# Tuning a nanobody against a bacterial MoaD-related protein

The target is a bacterial molybdopterin cofactor biosynthesis MoaD-related C-terminal domain-containing protein: MCYQSEEVHAIPLWLLREYLKDLGGTADDEHTVVGEGWTAKLIQLRPKEVGSLRVGQVKVAFSGRSEAISQLRTQFHKKTIRAGA

The starting binder is a 124-residue nanobody: QVQLVESGGGLVQPGGSLRLSCAASGFTFSDYTMNWVRQPPGKGLEWVSGIFPEDDFKTYADSVEGRFTIIRDNDKKMVYLQMTSLKTEDTAVYYCAREDKAYYYPLGGGLDVEGQGTQVTVSS

In silico complex, binder last:
Amino acid sequence: MCYQSEEVHAIPLWLLREYLKDLGGTADDEHTVVGEGWTAKLIQLRPKEVGSLRVGQVKVAFSGRSEAISQLRTQFHKKTIRAGA
Amino acid sequence: QVQLVESGGGLVQPGGSLRLSCAASGFTFSDYTMNWVRQPPGKGLEWVSGIFPEDDFKTYADSVEGRFTIIRDNDKKMVYLQMTSLKTEDTAVYYCAREDKAYYYPLGGGLDVEGQGTQVTVSS
Repeated sequence: MCYQSEEVHAIPLWLLREYLKDLGGTADDEHTVVGEGWTAKLIQLRPKEVGSLRVGQVKVAFSGRSEAISQLRTQFHKKTIRAGA
Repeated sequence: QVQLVESGGGLVQPGGSLRLSCAASGFTFSDYTMNWVRQPPGKGLEWVSGIFPEDDFKTYADSVEGRFTIIRDNDKKMVYLQMTSLKTEDTAVYYCAREDKAYYYPLGGGLDVEGQGTQVTVSS
């Protein structure tokens, strides 16, 4: 039984991959990180226009055991908002 | 423009409860992760909790997990923080923050603090 969820971030794909590796994942390729009970796929989206700027967006698609994904997403969120603290 | 108006703070005794509210306007509320941050006396901002727009997934700082609940209402453009089992260390000005992903860089947090905040004081 596989649970799935998605998030979208304006964070470069390589950095999101590093965050996932820091959280116990191993990169299977440039766009897939696998950890215990979870897989995260990184999908580069088309840029979003914000005024005169183009902002890159990356979708992170999680799949795996529900509790593993919940724990991962919690720690992943802390990574994305604690940069610079 | 973006406006975030916090309310519901007050003076409570340890073990007490409060519900904070945040009224949002000036942006597409349902597109953004919303967060609560707090500033204890004489300290910097501390992240408390977040709620994702895609599936209402909720995150909490370790210090508040199990005691605080974040809730969003996209129709009313409201975020709430239900606080229970309050402790003196929860004393702070609480701010609602939109997660601003447009200007993110590895060193910058994406939390857009716009309001005046609401004071929570937990004192015996």

All structures and binding outcomes here come from computation, not measurement. Residues are numbered sequentially along each chain, not by an antibody scheme.

The site spans a helical stretch of the target, including R73, H77, K78 and I81, and a strand running through E7 and V8 into a loop at A10. The nanobody meets it with its framework and its binding loops, the CDRs. Each design below mutates the parent sequence, meaning the best binder so far.

## G108->P

Problem: The binder's G108, in CDR3, has no stable target contact. Would G108->P bind less well than the parent sequence?

Solution: No, it is predicted to bind about as well. Proline rests against the target's T80, but that contact seems to add little. G108 stays.

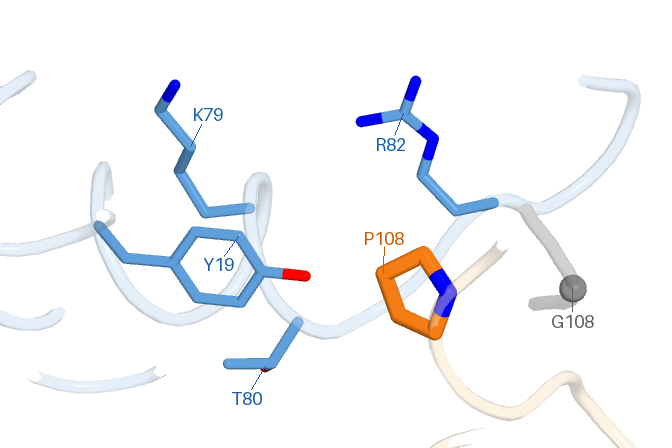
G108->P, with the old residue in gray, the new one in orange, and target residues Y19, K79, T80 and R82 in blue. In every panel, a dashed line is a polar contact in that particular model; the text goes by what most predictions agree on, which may be fewer bonds.

## F52->N/L111->Y

Problem: In CDR2, F52 lies against the target's E7 and H77, while CDR3's L111 grazes target I81. What is the expected outcome of F52->N/L111->Y?

Solution: Probably much weaker binding, and no reliable pose emerges. Small, polar asparagine may be a poor substitute for the ring, though either mutation could be responsible. Both are dropped.

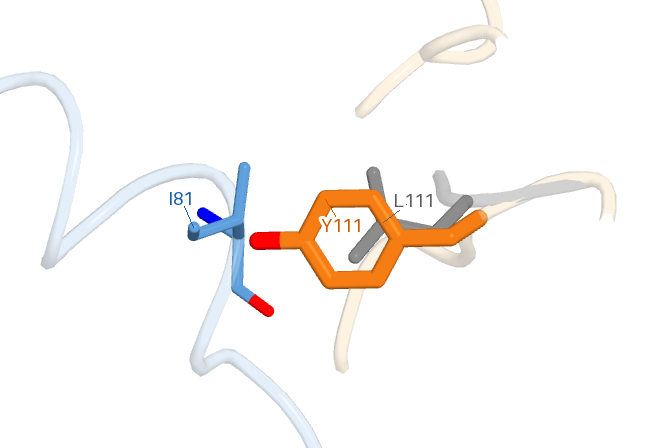
L111->Y beside target residue I81.

## F57->Y

Problem: F57, in CDR2, covers S70 and R73 on the target helix. Is F57->Y an upgrade?

Solution: No, it is a large predicted downgrade, with no convincing placement of the binder. Tyrosine adds only a hydroxyl, which may be hard to fit or costly to bury here. F57 stays.

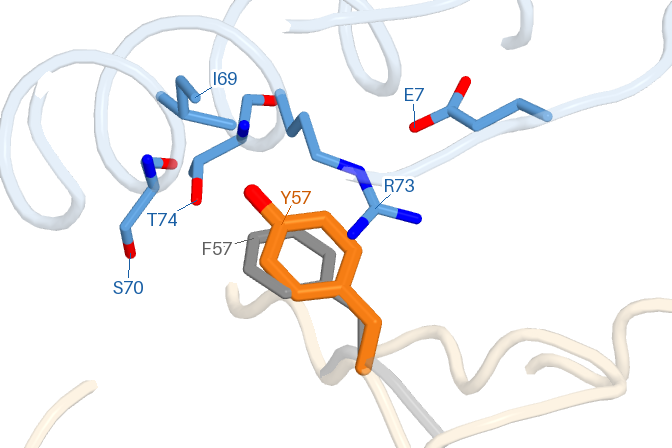
F57->Y with target residues including S70, R73 and T74.

## F52->H/E99->S

Problem: The binder's F52 touches target E7 and H77, and E99 in CDR3 hydrogen-bonds to that same histidine. Does F52->H/E99->S make the binder stick better?

Solution: No, predicted binding is far worse, and the pose is uncertain. Changing two partners of H77 at once may undo the grip on the helix, but their effects cannot be separated. Neither mutation is kept.

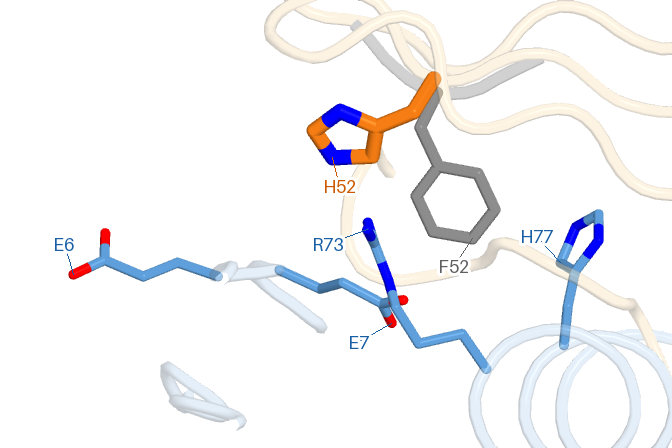
F52->H with target residues E6, E7, R73 and H77.

## D100->I

Problem: D100, in CDR3, makes no lasting contact with the target. What happens to binding with D100->I?

Solution: It likely goes up. Isoleucine makes no lasting contact either, so contacts do not explain the gain. Removing a charge may favor a useful loop shape. This design becomes the parent sequence.

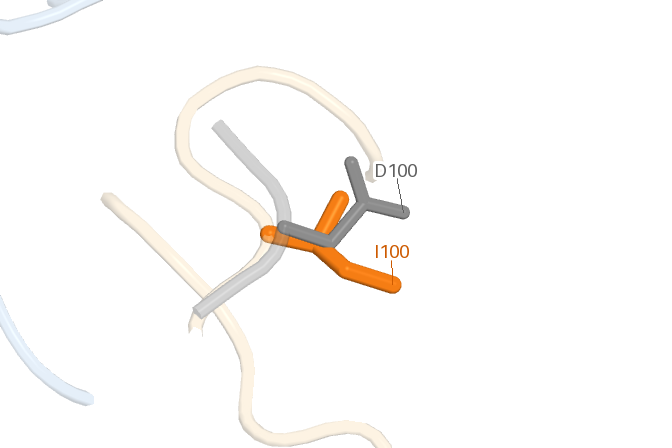
D100->I, with no target residue near enough to draw.

## D55->E/L111->V

Problem: CDR2's D55 forms a salt bridge with target R73, and the binder's L111 now leans on target I81. Would D55->E/L111->V bind less well than the parent sequence?

Solution: Yes, far less well in the prediction, which finds no dependable pose. Glutamate keeps the charge but is longer, while valine stays hydrophobic but is shorter, so either could spoil the fit. Both are discarded.

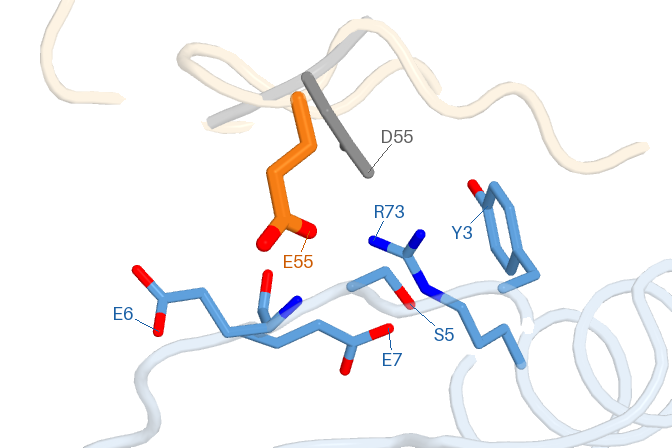
D55->E with target residues including Y3, E7 and R73.

## K101->G

Problem: K101, in CDR3, hydrogen-bonds to the backbone of target V8. What outcome should we expect from K101->G?

Solution: Probably much better binding. Glycine only brushes target A10, but the binder repositions. Its Y103 gains contact with target P12 and its Y104 with A10, while its Y105 and L111 leave target L15 and I81, respectively. Losing the long, charged side chain, or gaining backbone flexibility, may let the loop settle better. K101->G joins the parent sequence.

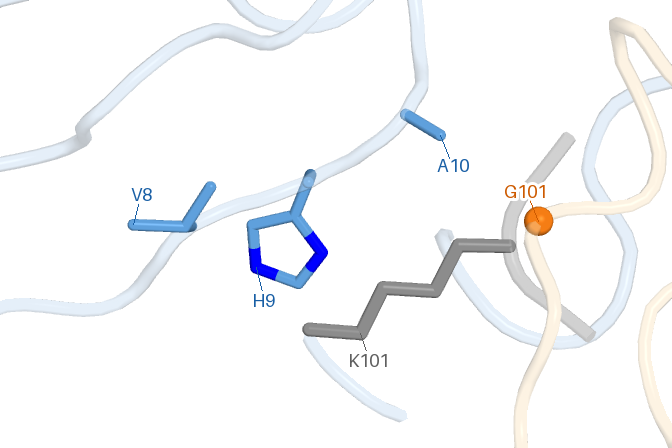
K101->G with target residues V8, H9 and A10.

## F52->L

Problem: The binder's F52 still sits against target E7 and H77. Is F52->L an upgrade?

Solution: No, the prediction is a steep downgrade. Leucine touches the same pair, and the binder moves, adding hydrogen bonds from its N35 to target H77 and from its A102 and Y103 backbones to the backbone of target A10. These apparently cannot make up for the flat ring. F52 stays.

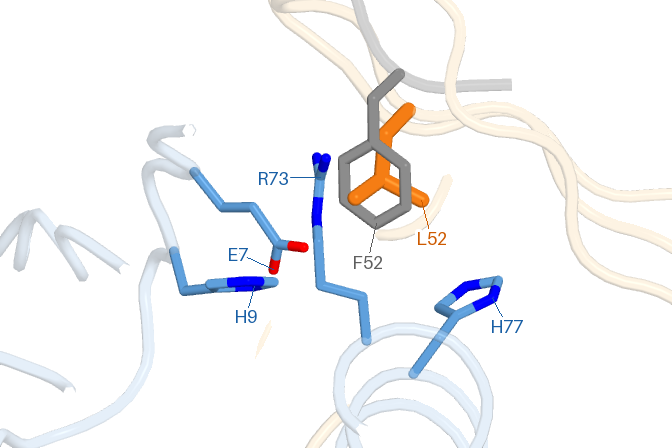
F52->L with target residues E7, H9, R73 and H77.

## F52->W

Problem: F52->W puts a larger aromatic group where the binder meets target E7 and H77. Does it help the binder stick?

Solution: No, computed binding is much worse. Tryptophan keeps both contacts, but the binder's E54 loses its contact with target E7 and its hydrogen bond to the backbone of target V8. The extra bulk may nudge CDR2 off the strand. The mutation is dropped.

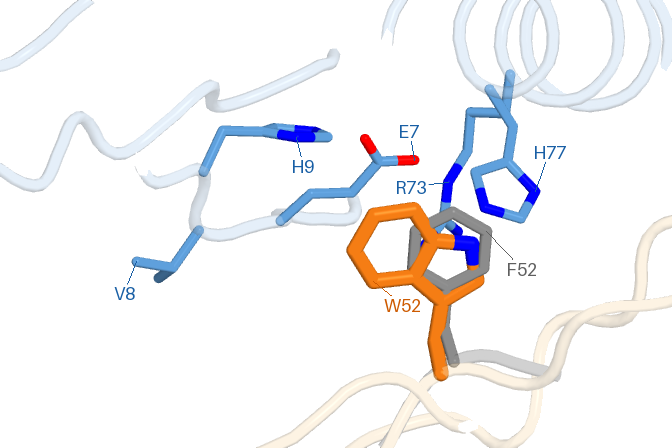
F52->W with target residues E7, V8, H9, R73 and H77.

## D55->Y/F57->V

Problem: The binder's D55 pairs with the charge of target R73, while its F57 lies over target S70 and R73. What happens to binding with D55->Y/F57->V?

Solution: It likely falls sharply, and no clear pose is found. The pair removes both a negative charge and the phenylalanine ring from around R73, and either loss might matter. The parent sequence stands.

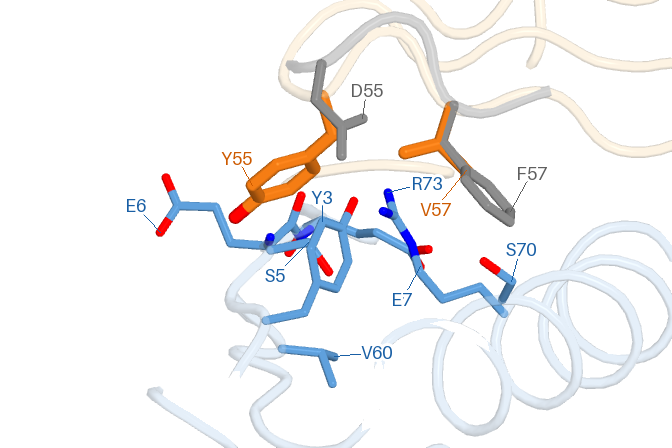
D55->Y/F57->V with target residues including E7, S70 and R73.

## I100->L/G108->R

Problem: In CDR3, I100 now grazes target A10, and G108 has no consistent partner. Would I100->L/G108->R bind less well than the parent sequence?

Solution: No, it is predicted to bind better. Leucine also just grazes A10, and arginine finds no steady partner, but the binder's Y103 gains contact with target I11. The benefit may come indirectly through loop shape, and neither mutation can be credited alone. Both enter the parent sequence.

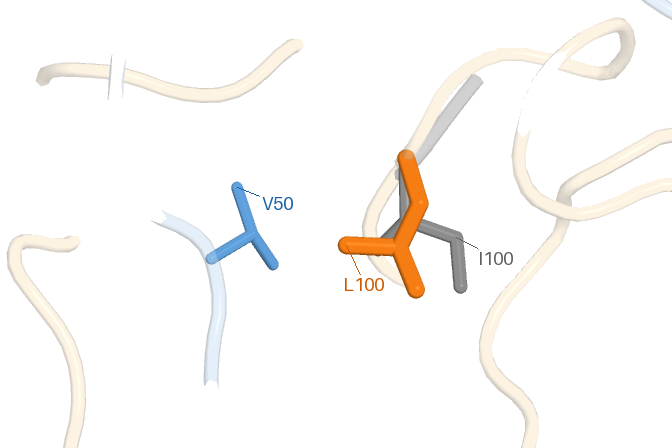
I100->L with target residue V50.

## Y105->F

Problem: Y105, in CDR3, rests on target L53. What is the expected outcome of Y105->F?

Solution: Probably unchanged binding. Phenylalanine touches the target's hydrophobic V50, L53 and V55, yet the broader contact brings no clear gain. The hydroxyl appears dispensable, but the parent sequence keeps Y105.

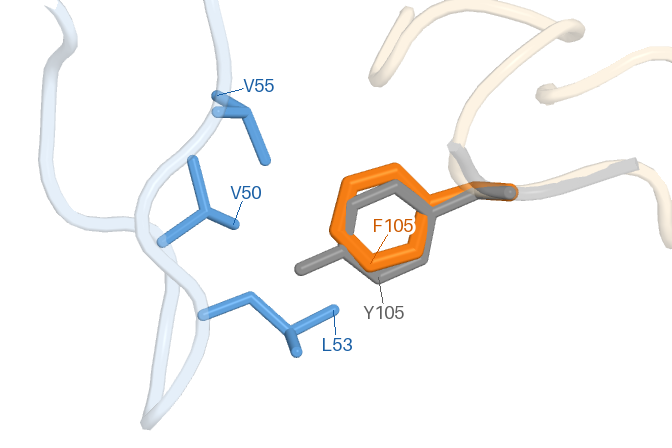
Y105->F with target residues V50, L53 and V55.

## A102->F

Problem: CDR3's small A102 sits against A83 in a target loop. Is A102->F an upgrade?

Solution: No, it is a predicted downgrade. Phenylalanine reaches target I11, P12 and L15, and its backbone hydrogen-bonds to that of target A10. The binder's Y103 gains target V55, but its Y104 loses A10. Making room for the ring may disturb a better loop arrangement. A102 stays.

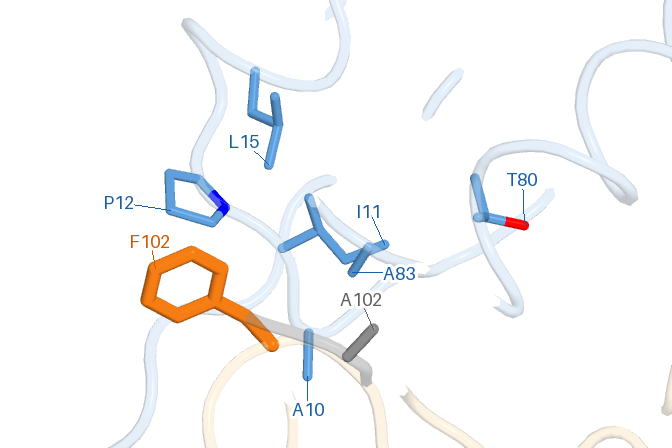
A102->F with target residues including A10, I11, P12, L15 and A83.

## Y32->R/F52->Y

Problem: CDR1's Y32 skims target K48 and V50, while the binder's F52 now contacts target E7, H9 and H77. Does Y32->R/F52->Y make the binder stick better?

Solution: No, modelled binding is far worse, with no trustworthy pose. An added hydroxyl may not fit at position 52, although arginine near the positive K48 could also hurt. Neither mutation carries forward.

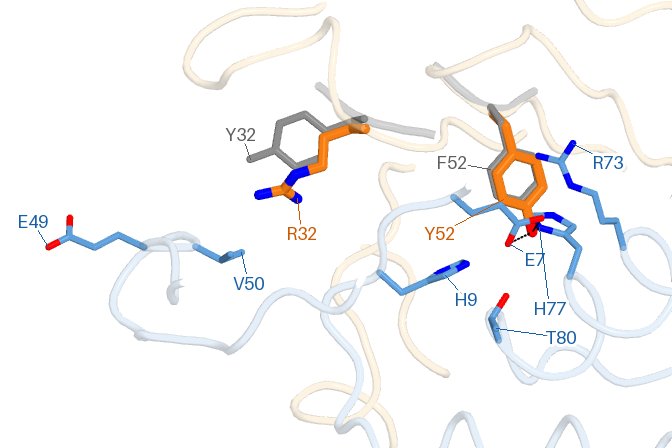
Y32->R/F52->Y with target residues including E7, H9, V50 and H77.

## D31->F

Problem: D31, in CDR1, lightly touches target K48. What happens to binding with D31->F?

Solution: It likely goes down. Phenylalanine lies against K48, but an acidic side chain may suit that lysine better, even without a steady salt bridge. D31 stays.

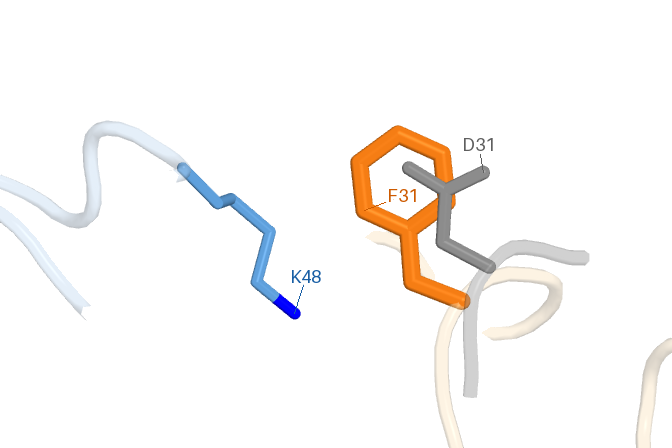
D31->F beside target residue K48.

## T33->L

Problem: CDR1's T33 only just reaches target H77. Would T33->L bind less well than the parent sequence?

Solution: Yes, less well according to the prediction. Leucine presses against H77, the binder's E99 gains a hydrogen bond to target T80, and its Y104 meets target V50. These added contacts do not explain the loss, though crowding around H77 might. T33 stays.

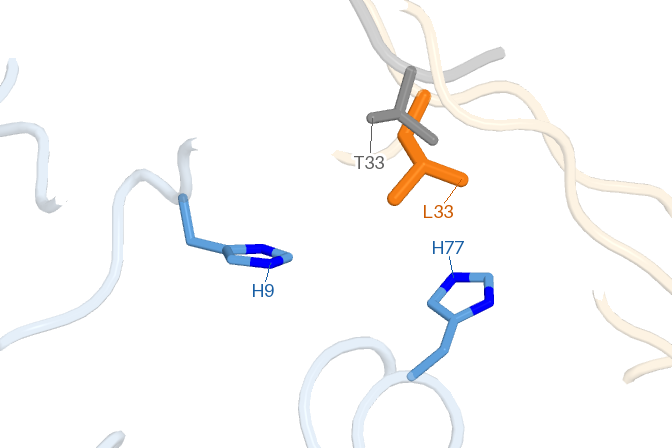
T33->L with target residues H9 and H77.

## F57->L

Problem: The binder's F57 spans target S70 and R73. What outcome should we expect from F57->L?

Solution: Probably greatly diminished binding. Leucine keeps R73 but loses S70. The binder's Y60 backbone gains a hydrogen bond to target K78, while its E54 lets go of target E7 and V8. The ring may help position CDR2 across both helix and strand. The mutation is discarded.

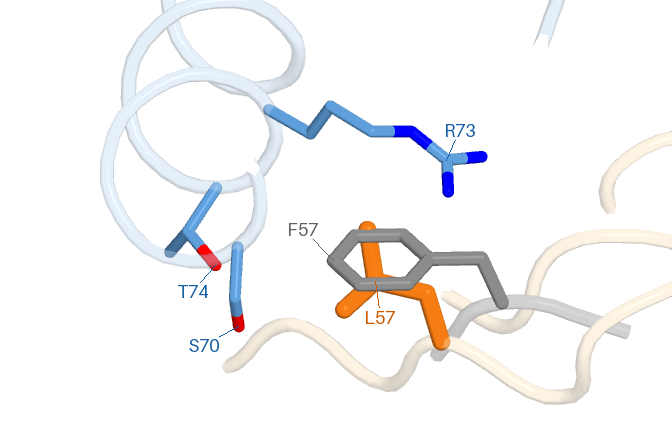
F57->L with target residues S70, R73 and T74.

## F52->L alongside L100 and R108

Problem: With L100 and R108 in the parent sequence, the binder's F52 touches target E7, H9 and H77. Is F52->L an upgrade in this setting?

Solution: No, it is a large predicted downgrade. Leucine retains E7 and H77 but misses H9. The binder's E99 gains a hydrogen bond to target T80, and its Y104 loses target A10. A similar outcome in both backgrounds suggests that this spot needs phenylalanine's shape as well as its hydrophobicity. F52 stays.

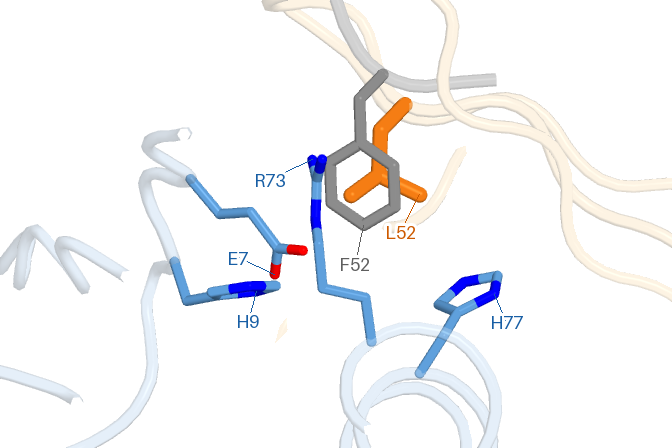
F52->L with target residues E7, H9, R73 and H77.

## The resulting design

The best design carries D100->L/K101->G/G108->R relative to the start and is predicted to bind far better: QVQLVESGGGLVQPGGSLRLSCAASGFTFSDYTMNWVRQPPGKGLEWVSGIFPEDDFKTYADSVEGRFTIIRDNDKKMVYLQMTSLKTEDTAVYYCARELGAYYYPLRGGLDVEGQGTQVTVSS

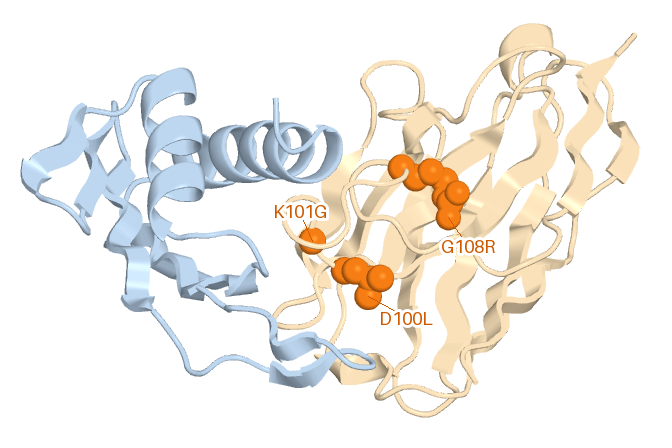
The whole complex, with the target in pale blue, the binder in pale orange, and D100->L/K101->G/G108->R as orange spheres.

## What this target wants from a binder

The predictions favor a close fit to the target's helical stretch, with phenylalanine at binder position 52 against E7, H9 and H77, and another at 57 against S70 and R73. Every design that changes either ring fares far worse, including single mutations to leucine or a different aromatic.

Around those rings, the favored model pairs the binder's acidic D55 and D62 with target R73 and K78. The binder's T59 and E99 hydrogen-bond to target H77, its E54 hydrogen-bonds to the backbone of target V8, and its W47 covers target H77, K78 and I81. None is mutated alone, so these roles rest mainly on the modelled structure.

In CDR3, the predictions favor a hydrophobic residue at 100, glycine at 101 and alanine over phenylalanine at 102. Aromatic rings at 103 to 105 cover the target's nonpolar A10, I11, P12, L53 and V55. Arginine at 108 is favorable together with L100, but its own contribution is unknown.

The predictions argue against adding bulk just to gain contact. Larger hydrophobic side chains at binder positions 31, 33 and 102 all touch the target more, and all lower the expected binding.